# A minibinder against the loops of a DUF7079 protein

This site on a DUF7079 domain-containing protein from Gammaproteobacteria poses a problem of mixed chemistry. Acidic side chains and exposed backbone lie close to nonpolar groups, many of them on loops. A binder has to cover the greasy surfaces while compensating the polar ones for the water they lose.

Target sequence: MKTVDANRLKIWQALSEFFLDTEITDATFDYVARVVLETGYSPQEIHSILWNEVFPVLEGNLKSIAGEWAGWTDEWLLEHLSVCEVSTNKLVDSGIIKEIRRCWGQVAARLPLAYA

Starting minibinder, 94 residues: SNIPPSGELMVPFIAAKRILRKIVRKRMKGEIKTADQIIEFIKELMRKENYSKKVKEYLNELIKLLKEEGGKKLTPEELFEIGVEALKNVGLAQ

The predicted pose of the binder on its target:
Amino acid sequence: MKTVDANRLKIWQALSEFFLDTEITDATFDYVARVVLETGYSPQEIHSILWNEVFPVLEGNLKSIAGEWAGWTDEWLLEHLSVCEVSTNKLVDSGIIKEIRRCWGQVAARLPLAYA
Amino acid sequence: SNIPPSGELMVPFIAAKRILRKIVRKRMKGEIKTADQIIEFIKELMRKENYSKKVKEYLNELIKLLKEEGGKKLTPEELFEIGVEALKNVGLAQ
Repeated sequence: MKTVDANRLKIWQALSEFFLDTEITDATFDYVARVVLETGYSPQEIHSILWNEVFPVLEGNLKSIAGEWAGWTDEWLLEHLSVCEVSTNKLVDSGIIKEIRRCWGQVAARLPLAYA
Repeated sequence: SNIPPSGELMVPFIAAKRILRKIVRKRMKGEIKTADQIIEFIKELMRKENYSKKVKEYLNELIKLLKEEGGKKLTPEELFEIGVEALKNVGLAQ
């Protein structure tokens, strides 16, 4: 269906973990940090992917009482996410943003300082 | 059925749902089964974790509802429904 870079799909899978309706553990943050390093995305690229590609599609899961908790398939992510390089200027200050910032902060603490 | 809370309640809402899923998963594994066993697991979590005031309010409401079940064994589905009722009772859901 869609064709995306294999590293893009890997980072989509990793970042999607922040949006699951389950406890996010240190093992998850270790996993995400490893994928960031393996894929070679810059800090600016990760920020864009998280906030422009993953967040807009998956934030709704955290609003659901009975959200996905086990994970999304590669096929599902390919169907529903899109590569996006356009920065949004819409600022939404919500508890979901606070939670995702907390999760990213945990990952960034495991990475070189430039990722902070 | 899926009306989340507004504003500052979103953080405890996300936390409460994740704790509920943790409890349900422990029941699915058969590690806890009766309301009394589930209550003791929740109390252990509360002793171990430094939860926010609203999350504690949720967990105490969940314990209250579980006490009304007595010694009954609960299915994972019944437990989840009780957990959702507790969310509504403390204003974390519609």

Every verdict on binding comes from a predicted interface: structures and outcomes alike are computed, not measured.

Binder helix 1 supplies most of the contacts. It meets an acidic loop at target L20 to I24, a more hydrophobic loop carrying target I65, A66 and W69, and a helical stretch at target G95 to R102. Binder helix 4 also leans on the hydrophobic loop. Below, target residues are marked as such, and all others belong to the binder. Each variant is compared with the parent sequence, meaning the best design so far.

## Helix 1 beside target T22 and W69

R21K+K22A+R25I+L87F on the target: a large predicted impairment. In helix 1, K21 keeps the contact with target W69 and adds one with target D21, but A22 gives up the salt bridge to target E23. I25 still rests on target W69, without arginine's hydrogen bond to target T22. In helix 4, F87 sits against target I65, which leucine only grazed. The added packing may not repay the lost polar contacts, though no single substitution can be blamed. The parent sequence stays.

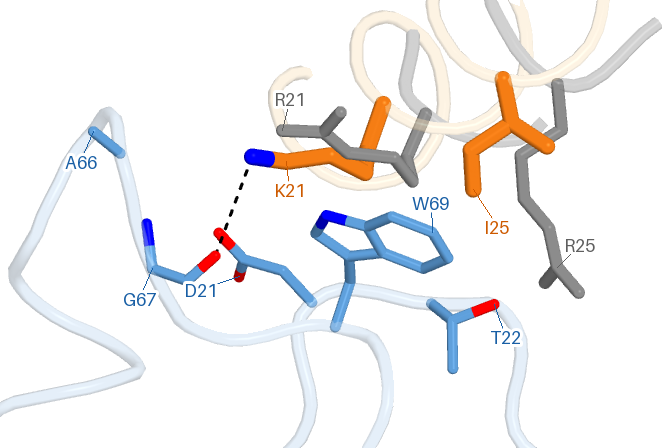
R21K and R25I near target D21, T22 and W69, with old side chains in gray, new ones in orange and target residues in blue. Each close-up shows one of several predicted models, with close polar atoms joined by dashes; the description keeps to bonds found in a majority of the models.

Predicted affinity following K17R+R21M+K22T+R25Q turns out far lower. R17 retains the salt bridge to target D21 and the hydrogen bonds to the backbone of target L62 and S64, and adds one to the backbone of target N61. M21 and Q25 both lie against target W69, and Q25 still bonds to target T22. However, T22 on the binder cannot form the salt bridge to target E23, and R18 loses its packing against target D21. That missing bridge is shared with the previous variant, which makes it a suspect without proving the case.

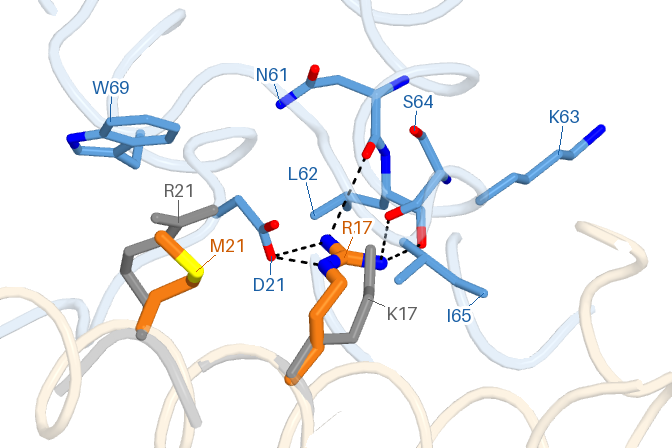
K17R and R21M among target D21, N61, L62, S64 and W69.

Next is R25L alone. Predicted call: enhances binding. Leucine drops the hydrogen bond to target T22 and keeps the contact with target W69, while R21, a helical turn away, gains packing against target D21 and T22. A compact nonpolar side chain plausibly suits the indole ring, and removing a neighbouring positive charge may help R21 settle. R25L is carried forward into the parent sequence.

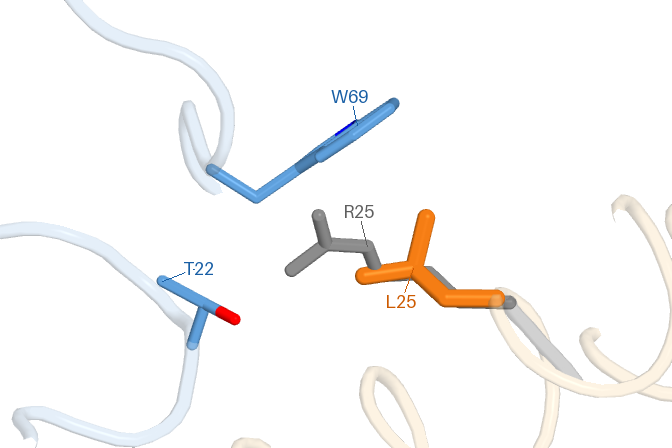
R25L beside target T22 and W69.

## Side-chain packing along helices 1 and 4

With F13V installed, the design is expected to be an inferior binder. F13 reaches from helix 1 to target K63 and I65, whereas valine makes no lasting contact with the target. The position seems to need a side chain long enough to span that gap.

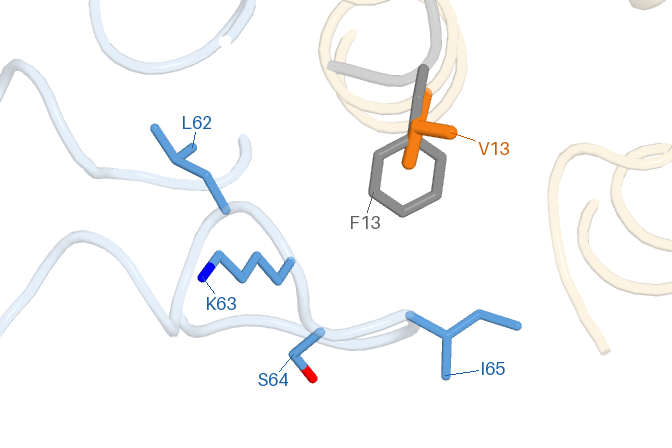
F13V facing target K63 and I65.

The computed affinity conferred by I14V trails that of the parent sequence by a wide margin. I14, on helix 1, fits among target L62, I96 and E99. Valine is just one carbon smaller, yet it reaches only target L62, and R21 also loses its contact with target D21. The likely lesson is that this recess needs close filling, even when the replacement is chemically similar.

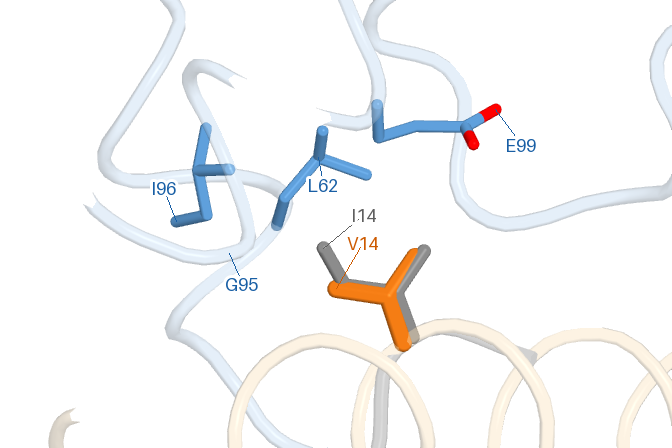
I14V among target L62, G95, I96 and E99.

K22P on the target: a severe impairment is predicted. K22 lies along target E23 and forms a salt bridge with it, while proline merely brushes target T22 and E23. Proline also lacks the backbone amide hydrogen used in helical hydrogen bonding, so strain in helix 1 may add to the cost of the lost charge pair.

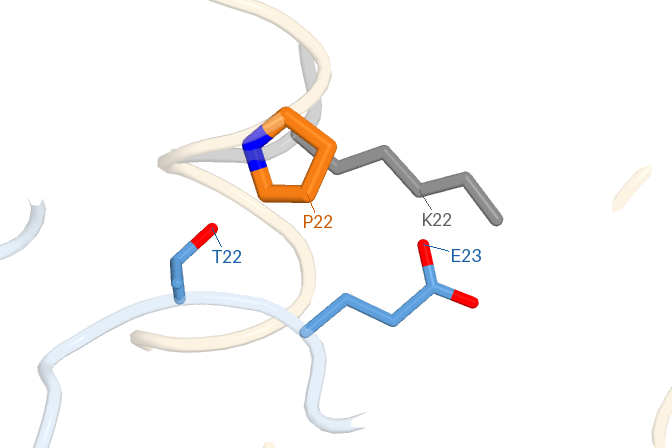
K22P beside target T22 and E23.

Modelled affinity following F80E turns out much lower. The F80 ring on helix 4 covers target A66, and glutamate hardly reaches it. An alanine methyl group offers nothing to a carboxylate, so the substitution probably trades useful hydrophobic contact for a charge that prefers water.

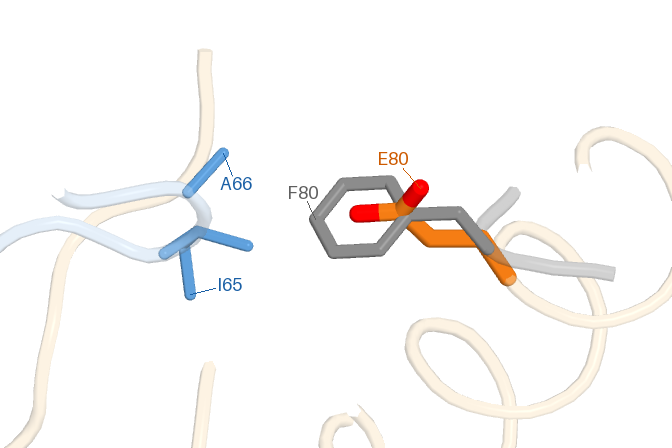
F80E near target I65 and A66.

Now E8Q+I14V+L25M+A93L. Predicted call: reduces binding. V14 again keeps target L62 and loses target I96 and E99. Q8 comes just within reach of target K98, M25 stays on target W69, and L93, in a binder loop, settles against target I65. Elsewhere, packing disappears between P4 and target K63, F13 and target I65, and K17 and target D21. The setback is smaller than with I14V alone, so the other substitutions may compensate in part, but their contributions cannot be separated.

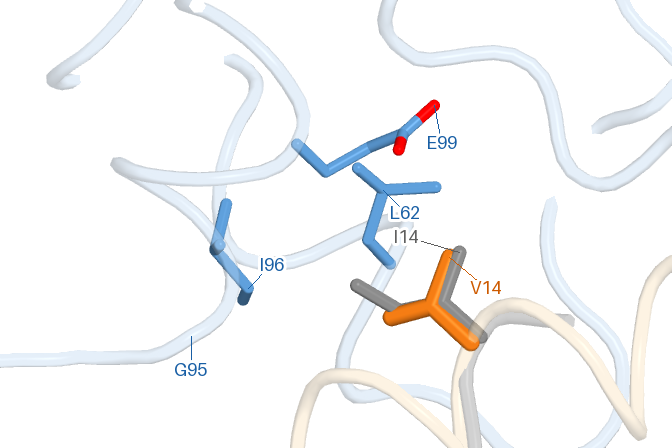
I14V in the combined variant, with target L62, I96 and E99.

## Charges and hydrogen bonds along helix 1

With S1E+E8N+K17A+L25V installed, the design is predicted to be an inferior binder. Positions 1 and 8 have no stable target contact before or after, and V25 still meets target W69. The conspicuous change is at position 17, where alanine loses the salt bridge to target D21, the hydrogen bonds to the backbone of target L62 and S64, and all of lysine's packing. M10 gains contact with target K63, and L87 with target I65. Losing the lysine's link between two target loops is the likeliest cause, although this variant does not isolate it.

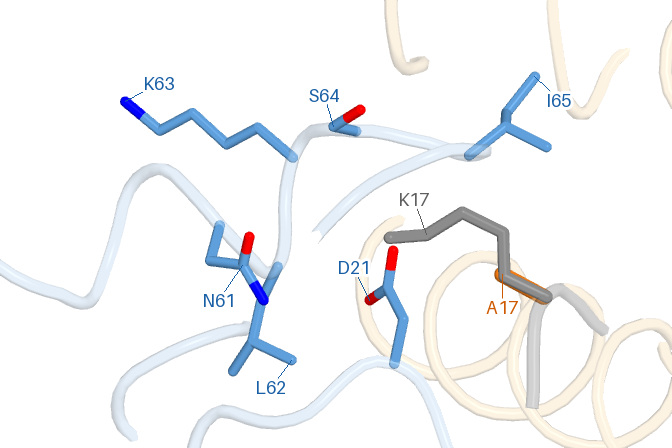
K17A among target D21, L62, S64 and I65.

The predicted affinity conferred by R18H falls far behind that of the parent sequence. R18 hydrogen-bonds to the backbone of target F18, L20 and T22, lies against target D21, T22 and I24, and pairs with target E99, despite the like charge of target R102 nearby. The histidine variant cannot be placed reliably on the target, so its contacts are unknown. Histidine is shorter and mostly neutral, and presumably cannot replace a guanidinium group that donates hydrogen bonds in several directions.

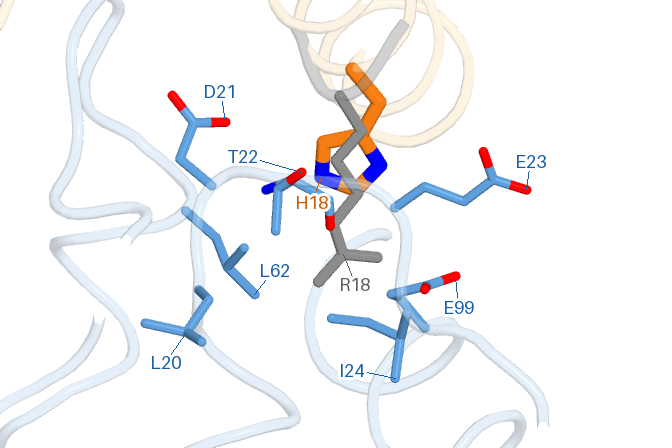
R18H with target L20 to I24, L62 and E99.

K22R on the target: a probable impairment, by prediction. Arginine preserves the salt bridge to target E23 but loses lysine's packing against that residue. Positive charge alone therefore appears insufficient here, and the slimmer lysine may fit better alongside the glutamate.

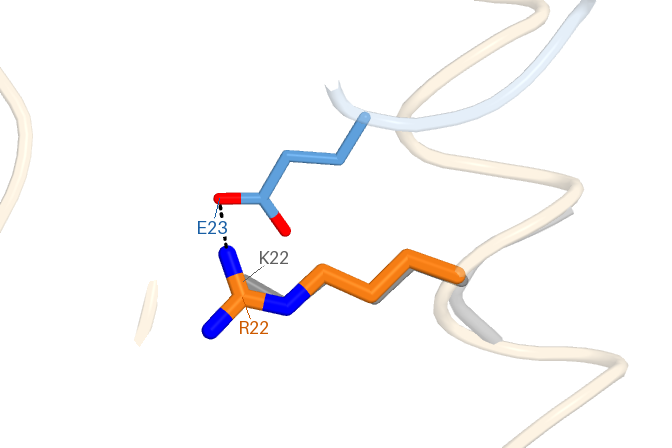
K22R beside target E23.

Computed affinity following F13Y turns out higher. Tyrosine keeps the ring contacts with target K63 and I65 and adds a hydrogen bond to the backbone of target K63, although K17 loses its packing against target S64. Together with F13V, this suggests that the ring provides reach and the hydroxyl takes up a polar partner at the far end. F13Y joins R25L in the parent sequence.

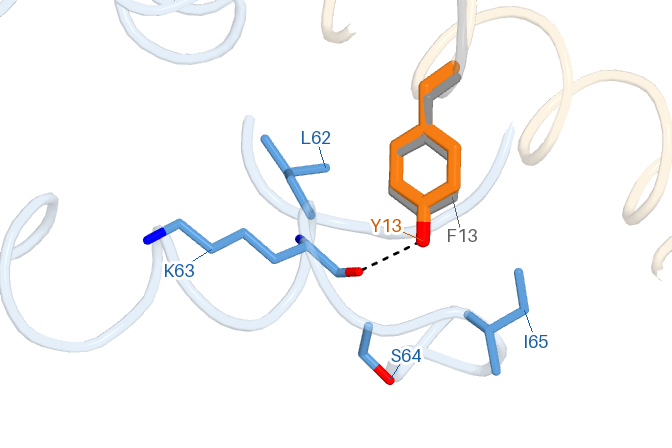
F13Y alongside target L62, K63, S64 and I65.

On to M10F+K17A+R21K+L25F. Predicted call: greatly reduces binding. In the parent sequence, M10 covers target G95 and I96, K17 links target D21 to the backbone of target L62 and S64, R21 meets target T22 and W69, and L25 also meets target W69. The variant yields no trustworthy bound arrangement, so there are no new contacts to compare. Removing K17 while introducing two bulky rings could disturb both polar pairing and fit.

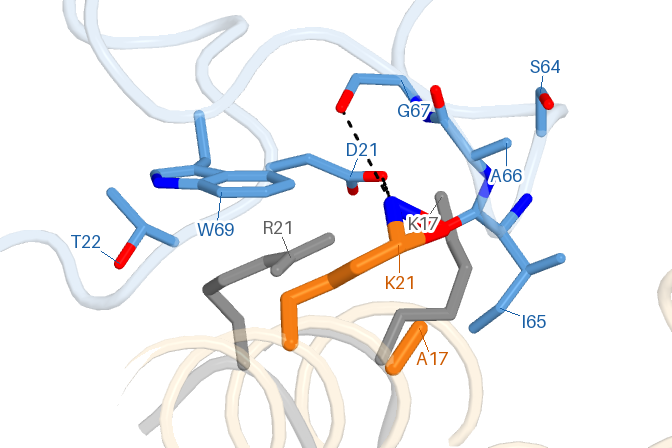
R21K and K17A with target D21, T22, S64, I65 and W69.

With M10A+Y13I+R18D+F80M installed, the design is expected to be a far inferior binder. Its placement on the target is again too uncertain to read. The substitutions shorten the side chain over target G95 and I96, remove the rings at target K63 and A66, and reverse the charge facing target E99. Aspartate would probably be repelled by this acidic region, but any of the four changes could contribute.

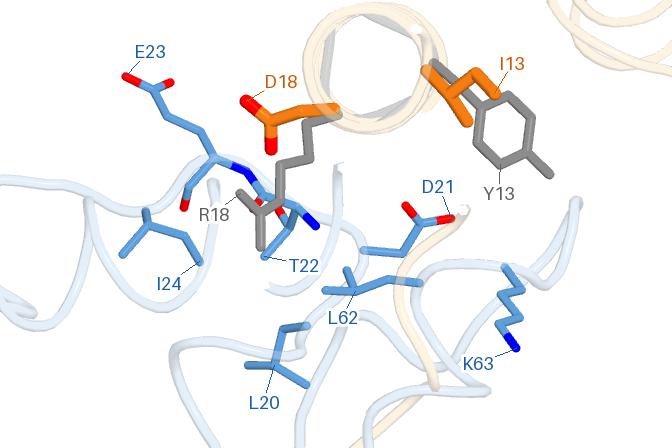
R18D and Y13I, laid onto the parent sequence's pose, near target L20 to I24, L62 and K63.

## The periphery of the interface

The predicted affinity conferred by K67R roughly equals that of the parent sequence. Position 67 sits on helix 3, where neither side chain holds a contact with the target. K22 picks up packing against target E23, without evident benefit. A neutral result is reasonable for a charge-preserving swap away from the binding face, and K67 is retained.

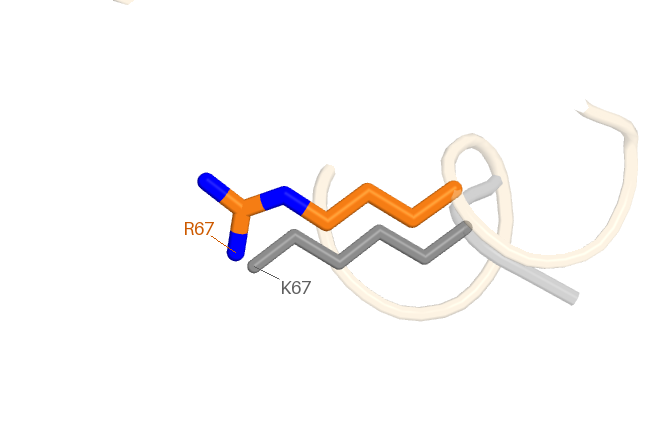
K67R, with no target residue close enough to be drawn.

I42T+K56R+N89D+A93V on the target: a predicted improvement. Positions 42, 56 and 89, on helices 2, 3 and 4 respectively, make no persistent target contact before or after. V93 now skims target I65, and K22 gains packing against target E23, but that same gain accompanied K67R without helping. These contacts do not really explain the result, and no substitution can be singled out. All four are carried forward.

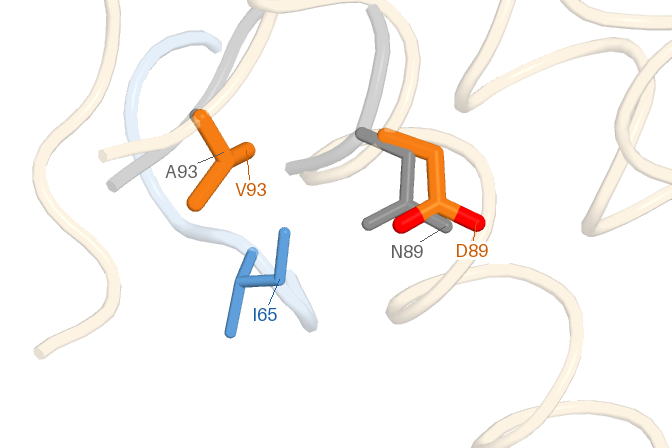
A93V and N89D, shown with target I65.

## The interface as a whole

The best design overall is the starting sequence with F13Y+R25L+I42T+K56R+N89D+A93V. It is predicted to bind far better than the start, and its interface is modelled with confidence.

Final sequence: SNIPPSGELMVPYIAAKRILRKIVLKRMKGEIKTADQIIEFTKELMRKENYSKKVREYLNELIKLLKEEGGKKLTPEELFEIGVEALKDVGLVQ

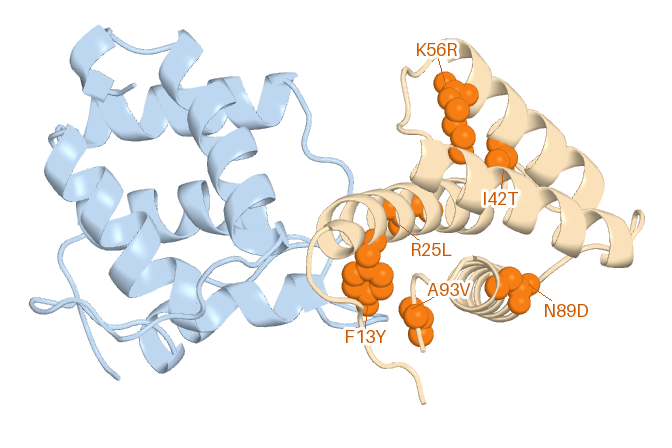
The whole final complex, with the target in pale blue, the binder in pale orange and side chains that differ from the start as orange spheres.

The predictions favor a helix that presents positive charges to the target's acidic groups and exposed backbone. Arginine at 18 bonds to the backbone around the acidic loop and pairs with target E99, while lysine at 22 suits target E23 better than arginine does. Lysine at 17 joins target D21 to the backbone of target L62 and S64, though the evidence for it comes only from combined substitutions.

Around those charges, the predictions favor closely fitted, largely nonpolar side chains: isoleucine at 14 among target L62, I96 and E99, leucine at 25 on target W69, and phenylalanine at 80 on target A66. At 13 they prefer tyrosine, which both packs against target K63 and bonds to its backbone. P4, M10, V11, R21 and V84 complete the contact surface, but none is tested alone.

The changes to avoid, by these predictions, are shrinking 13 or 14, replacing the arginine at 18, putting proline at 22 and placing an acidic side chain at 80. Even conservative swaps such as I14V and K22R are expected to weaken binding, so shape appears to matter here alongside charge.